The target is a secreted protein from Actinomycetes.

Target sequence: MPLGKPAAARAHPAPERLPLLLLDVDGVLNPFAARDCPEGYREHGFFPGEEPPVRLCDAHGPWLADLGREFELVWATGWEDQANTFITPVLNLPTLPVVRFPPVPFDPAEKVPAIDAFAGDRPAAWVDDAHTPEALAWARSRTAPTLLVTTDPARGLTADMIQELLCWRGSLEGTGR

Starting minibinder: PTKEEMIEALRKLFLKLAGEIEDPKDRKRFLDLMDEALSLLRNNGSPKRVRDILVEMHALNRLDYASYVKVIRAEIQAN

Here is the predicted structure of the unmutated complex.
């Protein structure tokens, strides 16, 4: 080894990429299946005449911002770019990467090949109300750590699910990832 | 895609999902709901009724809700 090159002491190793957090919108951030707009949610008239209007909870903004310190947040939703147009600003998030799916309408099972290609060998958590048998099989088959968090589309994302995601994230430290 | 093209794509998807439902009574319910929802979409029927139908269909076999809503949004944007 030639002397005169510092042992490439990265004062910090080049950061390995954070684990992914793949987020759906409807059923996760928008509890569309609730009869009435749930407490803590506000209706948004993004699309005049749409009934019910999109329902969002402002408290999800800080929760997702905190998760963004431990995960790379990614939109995995049929909204695609419109998630960044309409949802991201309400929650005060930065523009997120977007997984590309087949043109809507599509079978929820079709999310799996696109998510698999996007995730590659990275650890990934995926929050969705419509995890299909294909998604479950995918998660079991992955070499990389993989977590599915399935929501109730009438309730959406809850504080308990945030804690589940953080606990899972902490467990990756013990595996050397 | 036009509204009619999106409705036809949605119909094909619903038929595929109906075929996955093993219980004949649930499958028939899903198909009847599909027929009503698509009729309402074609005829600019009550969006609230369409939403209630799709929530019930989602309970019978999971749907990507955004797929349905894009049909409505395409109509709104065309106006």
């Amino acid at each position: 080894m030639p002397l005169g090159k510092p042992a490439a002491a990265r004062a910090h190793p080049a950061p390995e990429r954070l684990p992914l957090l793949l987020l759906d919108v409807d059923g996760v951030l928008n509890p569309f299946a609730a009869r009435d707009c749930p407490e803590g949610y506000r209706e948004h008239g993004f699309f005049p005449g749409e009934e019910p209007p999109v329902r969002l909870c402002d408290a999800h903004g800080p929760w997702l911002a905190d998760l963004g310190r431990e995960f790379e947040l990614v939109w995995a939703t049929g909204w695609e770019d419109q998630a960044n147009t309409f949802i991201t600003p309400v929650l005060n998030l930065p523009t997120l990467p977007v997984v590309r799916f087949p043109p809507v309408p599509f079978d929820p099972a079709e999310k799996v090949p696109a998510i698999d290609a996007f995730a590659g060998d990275r650890p990934a958590a995926w929050v969705d109300d419509a995890h299909t048998p294909e998604a479950l099989a995918w998660a079991r088959s992955r070499t990389a750590p993989t977590l599915l968090v399935t929501t109730d589309p009438a309730r959406g994302l809850t504080a308990d699910m945030i804690q589940e995601l953080l606990c899972w994230r902490g467990s990756l430290e013990g595996t050397g990832r | 895609p036009t509204k009619e093209e999106m409705i036809e794509a949605l119909r094909k998807l619903f038929l595929k999902l109906a075929g996955e439902i093993e219980d004949p009574k649930d499958r028939k319910r899903f198909l009847d709901l599909m027929d009503e929802a698509l009729s309402l979409l074609r005829n600019n029927g009550s969006p609230k009724r369409v939403r209630d139908i799709l929530v019930e269909m989602h309970a019978l076999n999971r749907l990507d809700y955004a797929s349905y809503v894009k049909v409505i949004r395409a109509e709104i944007q065309a106006n």

All structures and binding effects here come from computed models of the interface, not from measurement.

What do R51K and S67T do to the starting template, whose Arg51 (helix 3) hydrogen-bonds to the target backbone at Phe32 and Ala34, and whose Ser67 (helix 4) does so at Phe106? Computed binding goes down. Lys51 keeps only the Phe32 bond, and Thr67 touches target Val104 and Pro105 without bonding to Phe106. Either loss could be responsible. Only improvements are carried forward, so the template stands.

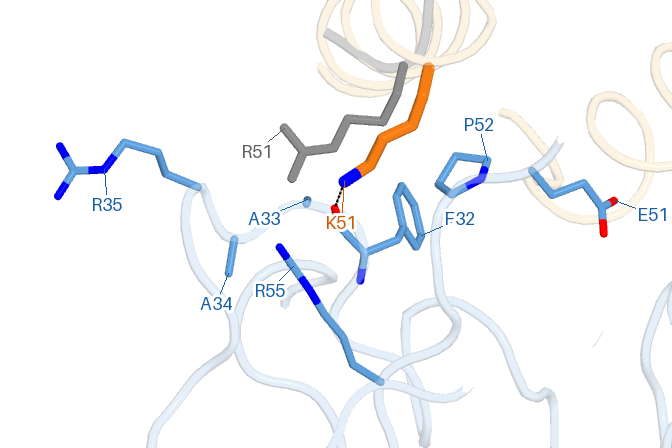
R51K near target Phe32, Ala34 and Pro52, with the old side chain gray, the new one orange and target residues blue. In every panel, a dashed line is a polar contact in that particular model; the text follows the consensus of the predictions, so the two can differ.

How do E20Q and D64L fare, given that binder Glu20 (helix 1) lies near target Asp107, and the binder's loop residue Asp64 near target Asp24 and Phe106? Predicted affinity falls sharply. Neither new residue holds a contact and the binder shifts, apparently outweighing any relief of charge repulsion.

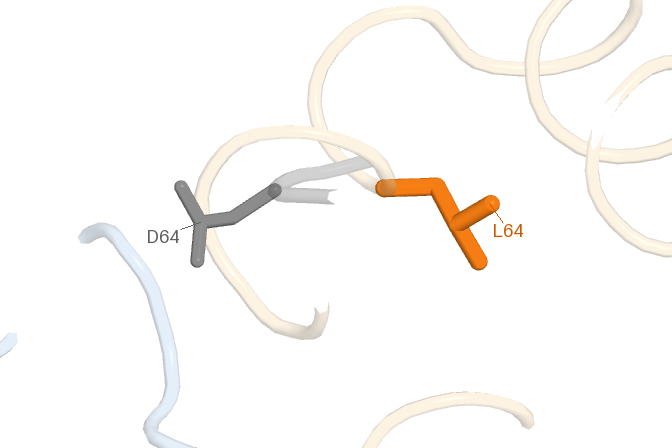
D64L, with the old binder laid onto the new pose.

What if D64S alone removes the acid beside target Asp24 and Phe106? The substitution is predicted to be neutral. Ser64 only grazes target Phe106 and Pro108, so reduced repulsion may offset reduced packing.

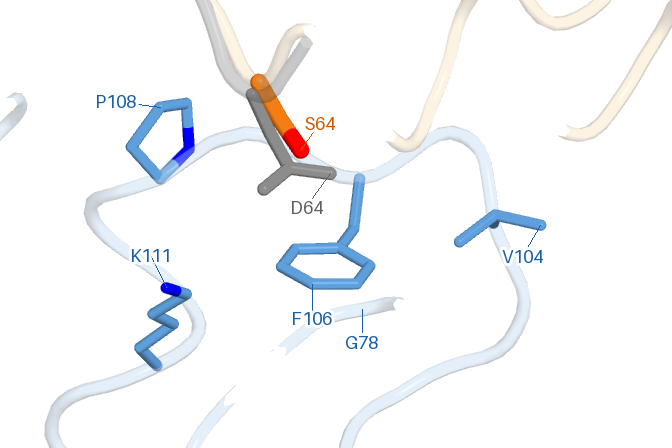
D64S near target Phe106, Pro108 and Lys111.

Binder Ser67 lies against target Pro105 and bonds to Phe106, so what follows from S67R? The variant is expected to be a much weaker binder. Arg67 finds no stable partner, and binder Ala66 loses target Gly78, suggesting that arginine is too long for this site.

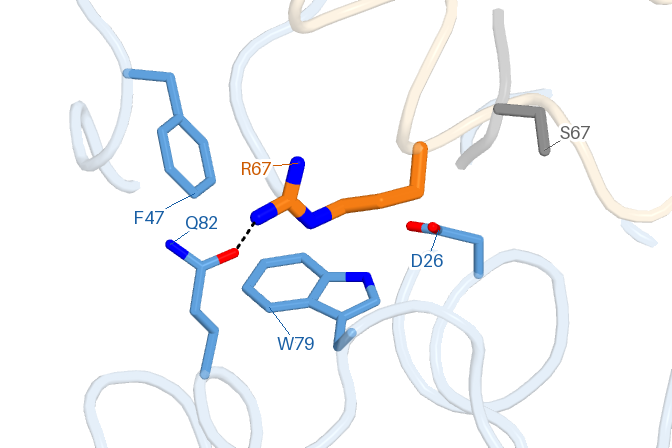
S67R near target Asp26, Trp79 and Gln82, with the old binder laid onto the new pose.

What happens with R51G and H58L in helix 3, where Arg51 grips the target backbone and His58 touches target Phe32 and hydrogen-bonds to Asp129? Computed binding goes down steeply. Gly51 scarcely reaches target Pro52, while Leu58 meets target Phe32 and Pro153. Both positions lose their hydrogen bonds, a likely cost that cannot be divided between them.

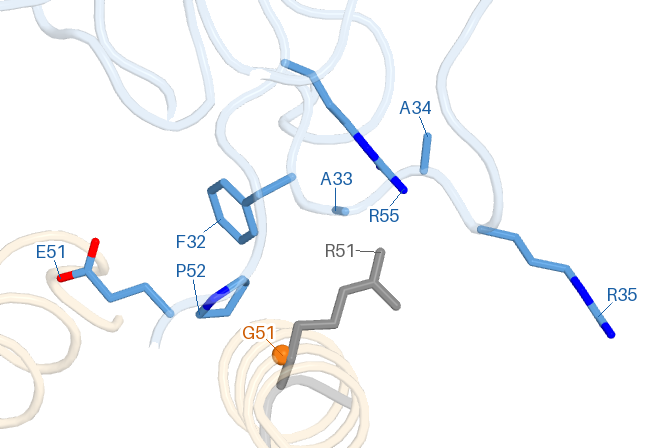
R51G near target Phe32, Ala34 and Pro52.

Does L17V matter, when Leu17 in helix 1 only brushes target Asp107? The variant underperforms in silico. Val17 makes the same marginal contact, while elsewhere a salt bridge to target Glu50 disappears and one to Lys111 forms. The contacts offer no clear explanation.

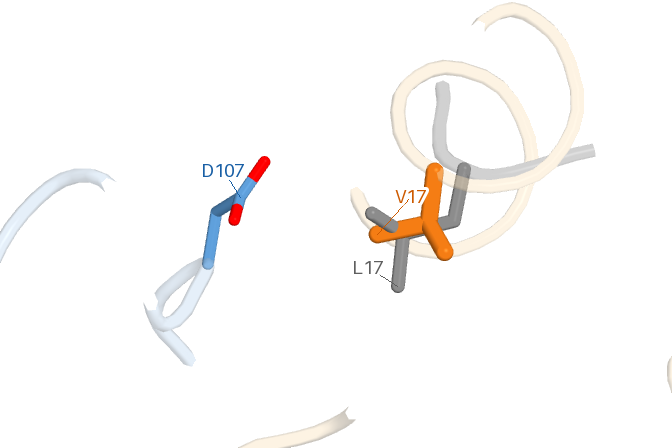
L17V beside target Asp107.

What comes of A66L, which enlarges a helix 4 residue resting on target Gly78? Predicted affinity is about the same. Leu66 also reaches target Trp79, so there seems to be room for it but little reward.

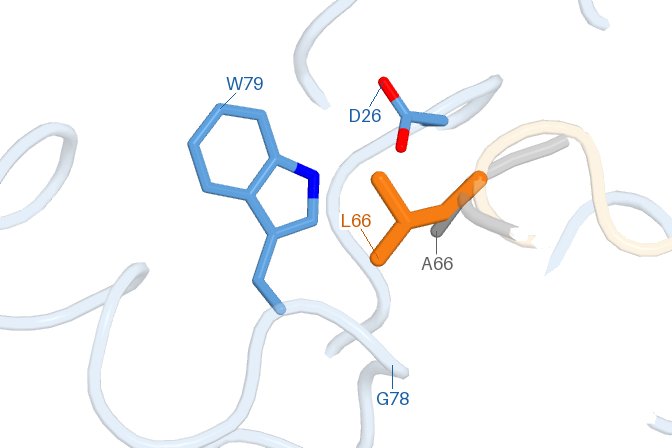
A66L near target Asp26, Gly78 and Trp79.

How do the charge reversals R51D and R62D play out, when Arg51 bonds to target Phe32 and Ala34, and the binder's loop residue Arg62 to the backbone of target His131? The pair is predicted to be strongly deleterious. The aspartates still touch target Pro52 and Ala130, respectively, but those bonds vanish. Extra negative charge probably also suits this acidic surface poorly.

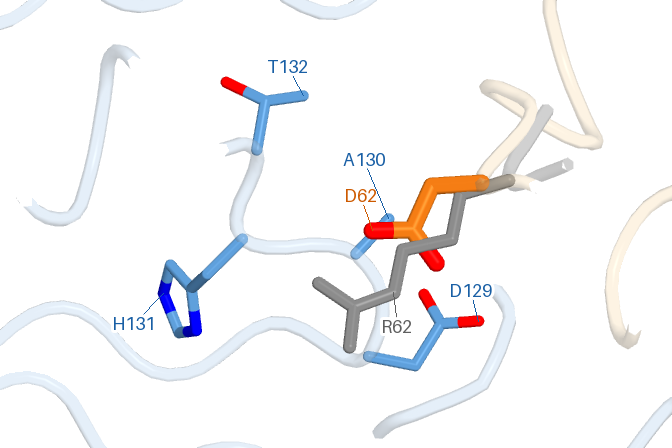
R62D near target Asp129, Ala130 and His131.

What about L13W and K48R, where Leu13 (helix 1) nestles against target Pro105, Phe106 and Asp107, and Lys48 (helix 3) against target Glu51? The variant underperforms badly in silico and cannot be placed reliably on the target. Tryptophan may overfill a snug site, though neither substitution is tested alone.

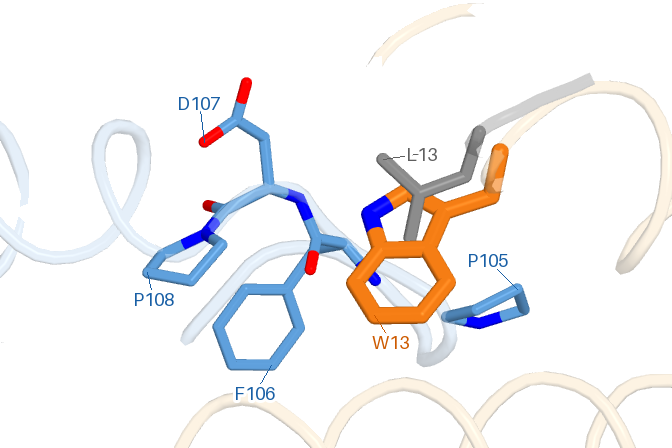
L13W near target Pro105, Phe106 and Asp107, with the variant laid onto the template's pose.

How does D64M compare with the aspartate lying on target Phe106? Predicted affinity falls. Met64 makes no lasting contact, like leucine before it. Since serine is tolerated, this loop position seems to prefer short, polar side chains.

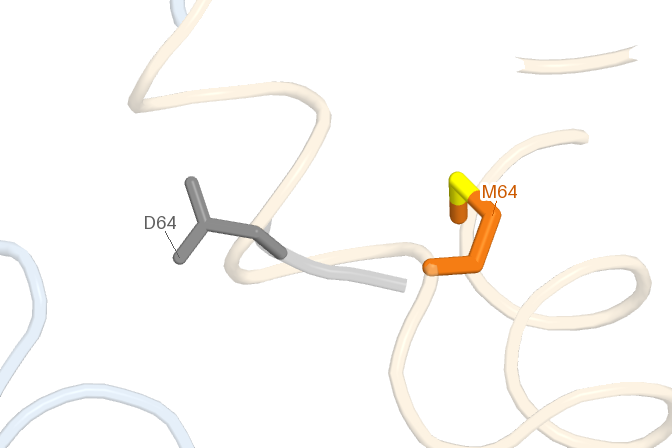
D64M, with the old binder laid onto the new pose.

What is the effect of L10F and L17K in helix 1, where Leu10 touches target Pro105 and Leu17 skims target Asp107? Computed binding goes up, and this variant becomes the template. Phe10 stays on Pro105, and Lys17 forms a salt bridge with Asp107, although binder Ser67 loses its backbone bond. The charge pair is a plausible cause, but the aromatic ring against proline may also contribute.

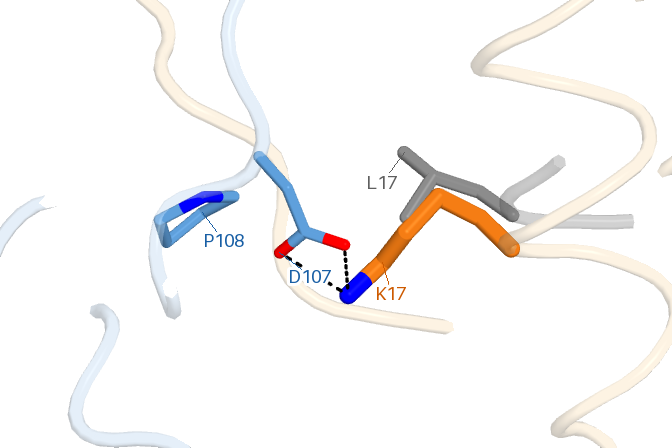
L17K near target Asp107 and Pro108.

Does E75V matter, when Glu75 in helix 4 has no persistent contact with the target? It is predicted to be beneficial and joins the template. Val75 has no partner either, but binder Ser67 regains its bond to target Phe106, binder Lys70 bonds to the backbone of target Trp79, and binder Val71 meets target Val104. The effect is presumably indirect, perhaps through the seating of helix 4.

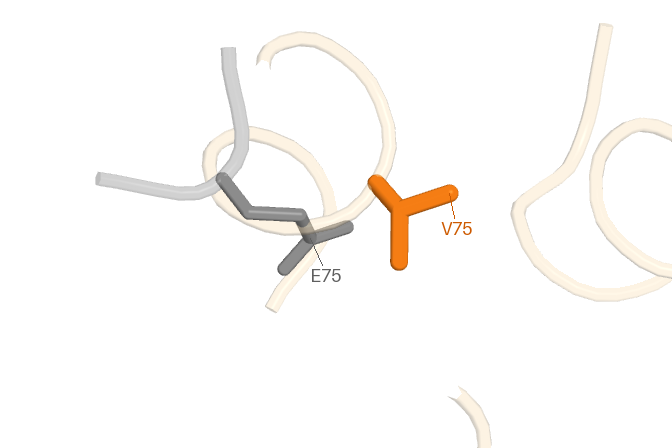
E75V, with the old binder laid onto the new pose.

What results from F10W and S67Y, with Phe10 on target Pro105 and Ser67 now against target Val104 and bonded to Phe106? Predicted affinity falls a long way. Trp10 keeps Pro105, while Tyr67 adds target Gly78 but gives up the hydrogen bond. This fits a need for a small residue at binder position 67, though tryptophan may share the blame.

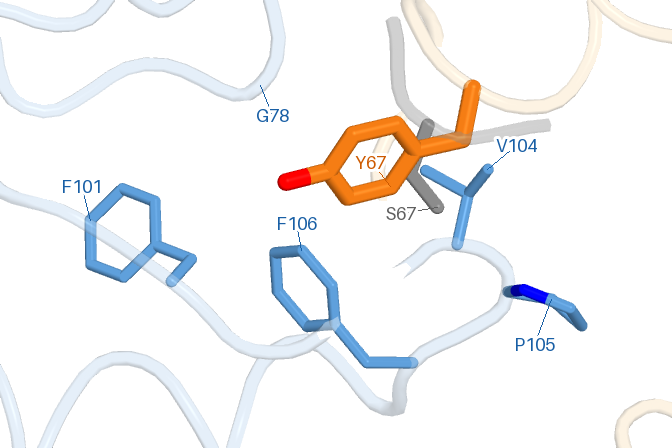
S67Y near target Gly78, Val104 and Phe106.

How does R62K fare, given that Arg62 now bonds to the backbone of target Asp129 and touches Ala130? Computed binding holds steady, and the template keeps arginine. Lys62 reproduces both contacts, suggesting that they do not require a guanidinium group.

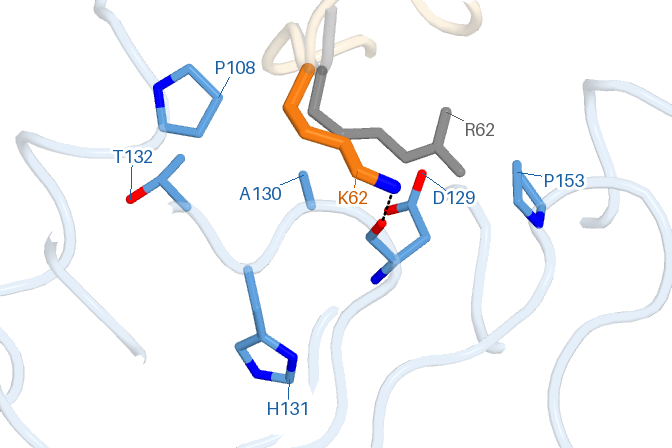
R62K near target Asp129, Ala130 and Pro153.

And if R62K comes with S67N, changing the residues bonded to target Asp129 and Phe106? This variant is expected to be a far weaker binder. Lys62 loses its bond, whereas Asn67 keeps its own and adds target Pro105. Because R62K alone is neutral, suspicion falls on asparagine or the combination, with the added bulk perhaps displacing nearby contacts.

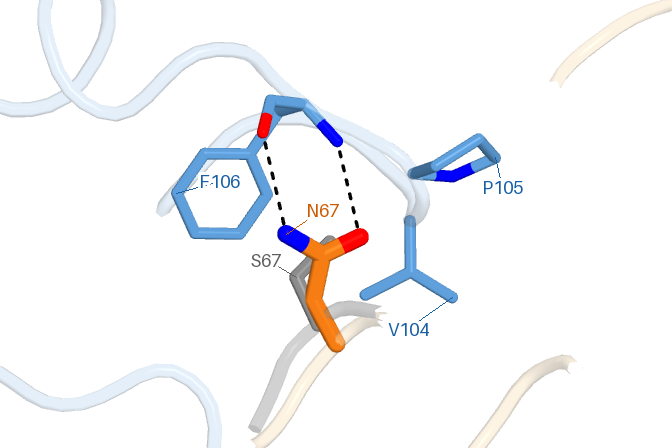
S67N near target Val104, Pro105 and Phe106.

What do R51Y and Y68V bring, when Arg51 now pairs with target Glu50 and bonds to the backbone of target Glu51, and Tyr68 (helix 4) touches target Pro105? The variant outperforms the template in silico and replaces it. Tyr51 lies against target Glu51 and Pro52, Val68 has no regular contact, and binder His58 and Arg62 reach target Pro153. Ring packing, reduced bulk on helix 4, or both may let the binder settle better.

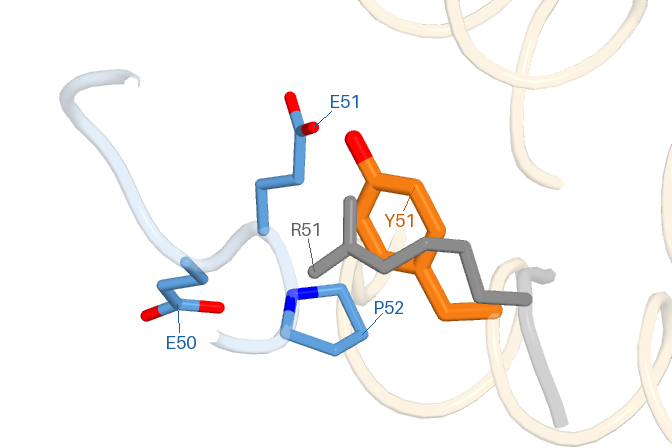
R51Y near target Glu50, Glu51 and Pro52.

What happens with K48E and R62N, where Lys48 grazes target Glu50 and Arg62 contacts target Asp129, Ala130 and Pro153? The pair is predicted to be neutral and is not kept. Glu48 remains peripheral, while Asn62 touches Ala130 and bonds to the backbone of target His131. One backbone bond seemingly stands in for another.

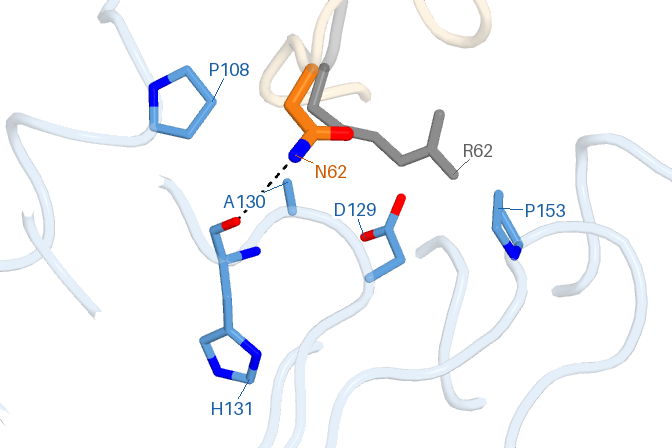
R62N near target Asp129, Ala130 and His131.

How does V69N fare in helix 4, where Val69 leans on target Glu51? Predicted affinity is essentially unchanged, so valine stays. Asn69 makes only slight contact there, a loss possibly balanced by a new backbone hydrogen bond between binder Lys48 and target Glu50.

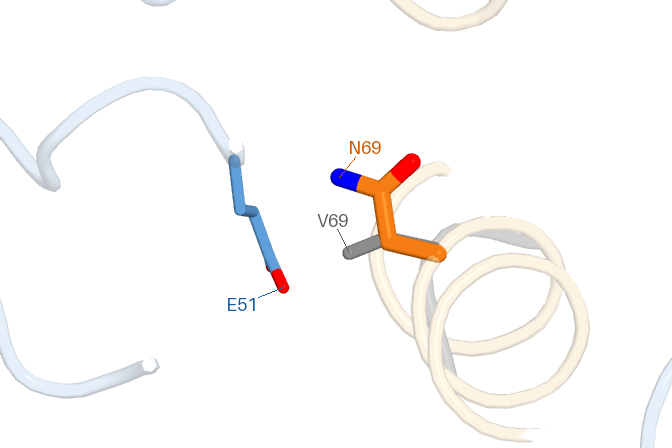
V69N beside target Glu51.

The best design overall carries L10F, L17K, R51Y, Y68V and E75V, and is expected to be a much stronger binder than the start.

Final sequence: PTKEEMIEAFRKLFLKKAGEIEDPKDRKRFLDLMDEALSLLRNNGSPKRVYDILVEMHALNRLDYASVVKVIRAVIQAN

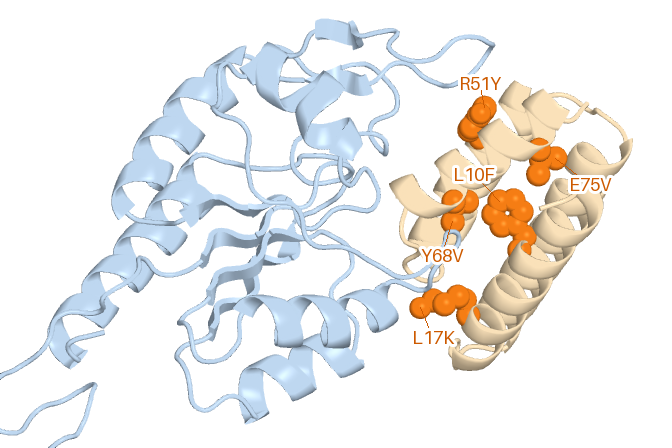
The final complex, with the target pale blue, the binder pale orange and the substituted side chains as orange spheres.

The predictions favor a binder that holds the target's Val104 to Asp107 loop with two helices. From helix 1, hydrophobic Phe10 and Leu13 cover target Pro105, while Lys16 and Lys17 pair with target Asp107. From helix 4, a small Ser67 bonds to the backbone of target Phe106, and Lys70 to that of target Gly78 and Trp79. Binder His58 and Tyr65 cover target Phe32. Tyrosine at binder position 51 is favored together with valine at 68, as is valine over glutamate at 75. The binder's loop accepts arginine, lysine or asparagine as a hydrogen-bond donor at 62, and aspartate or serine at 64.

The models argue against enlarging binder Ser67, placing leucine or methionine at 64, or putting valine at 17. On evidence from paired substitutions only, they also disfavor tryptophan at 10 or 13, aspartate at 51 and 62, and glycine at 51 with leucine at 58.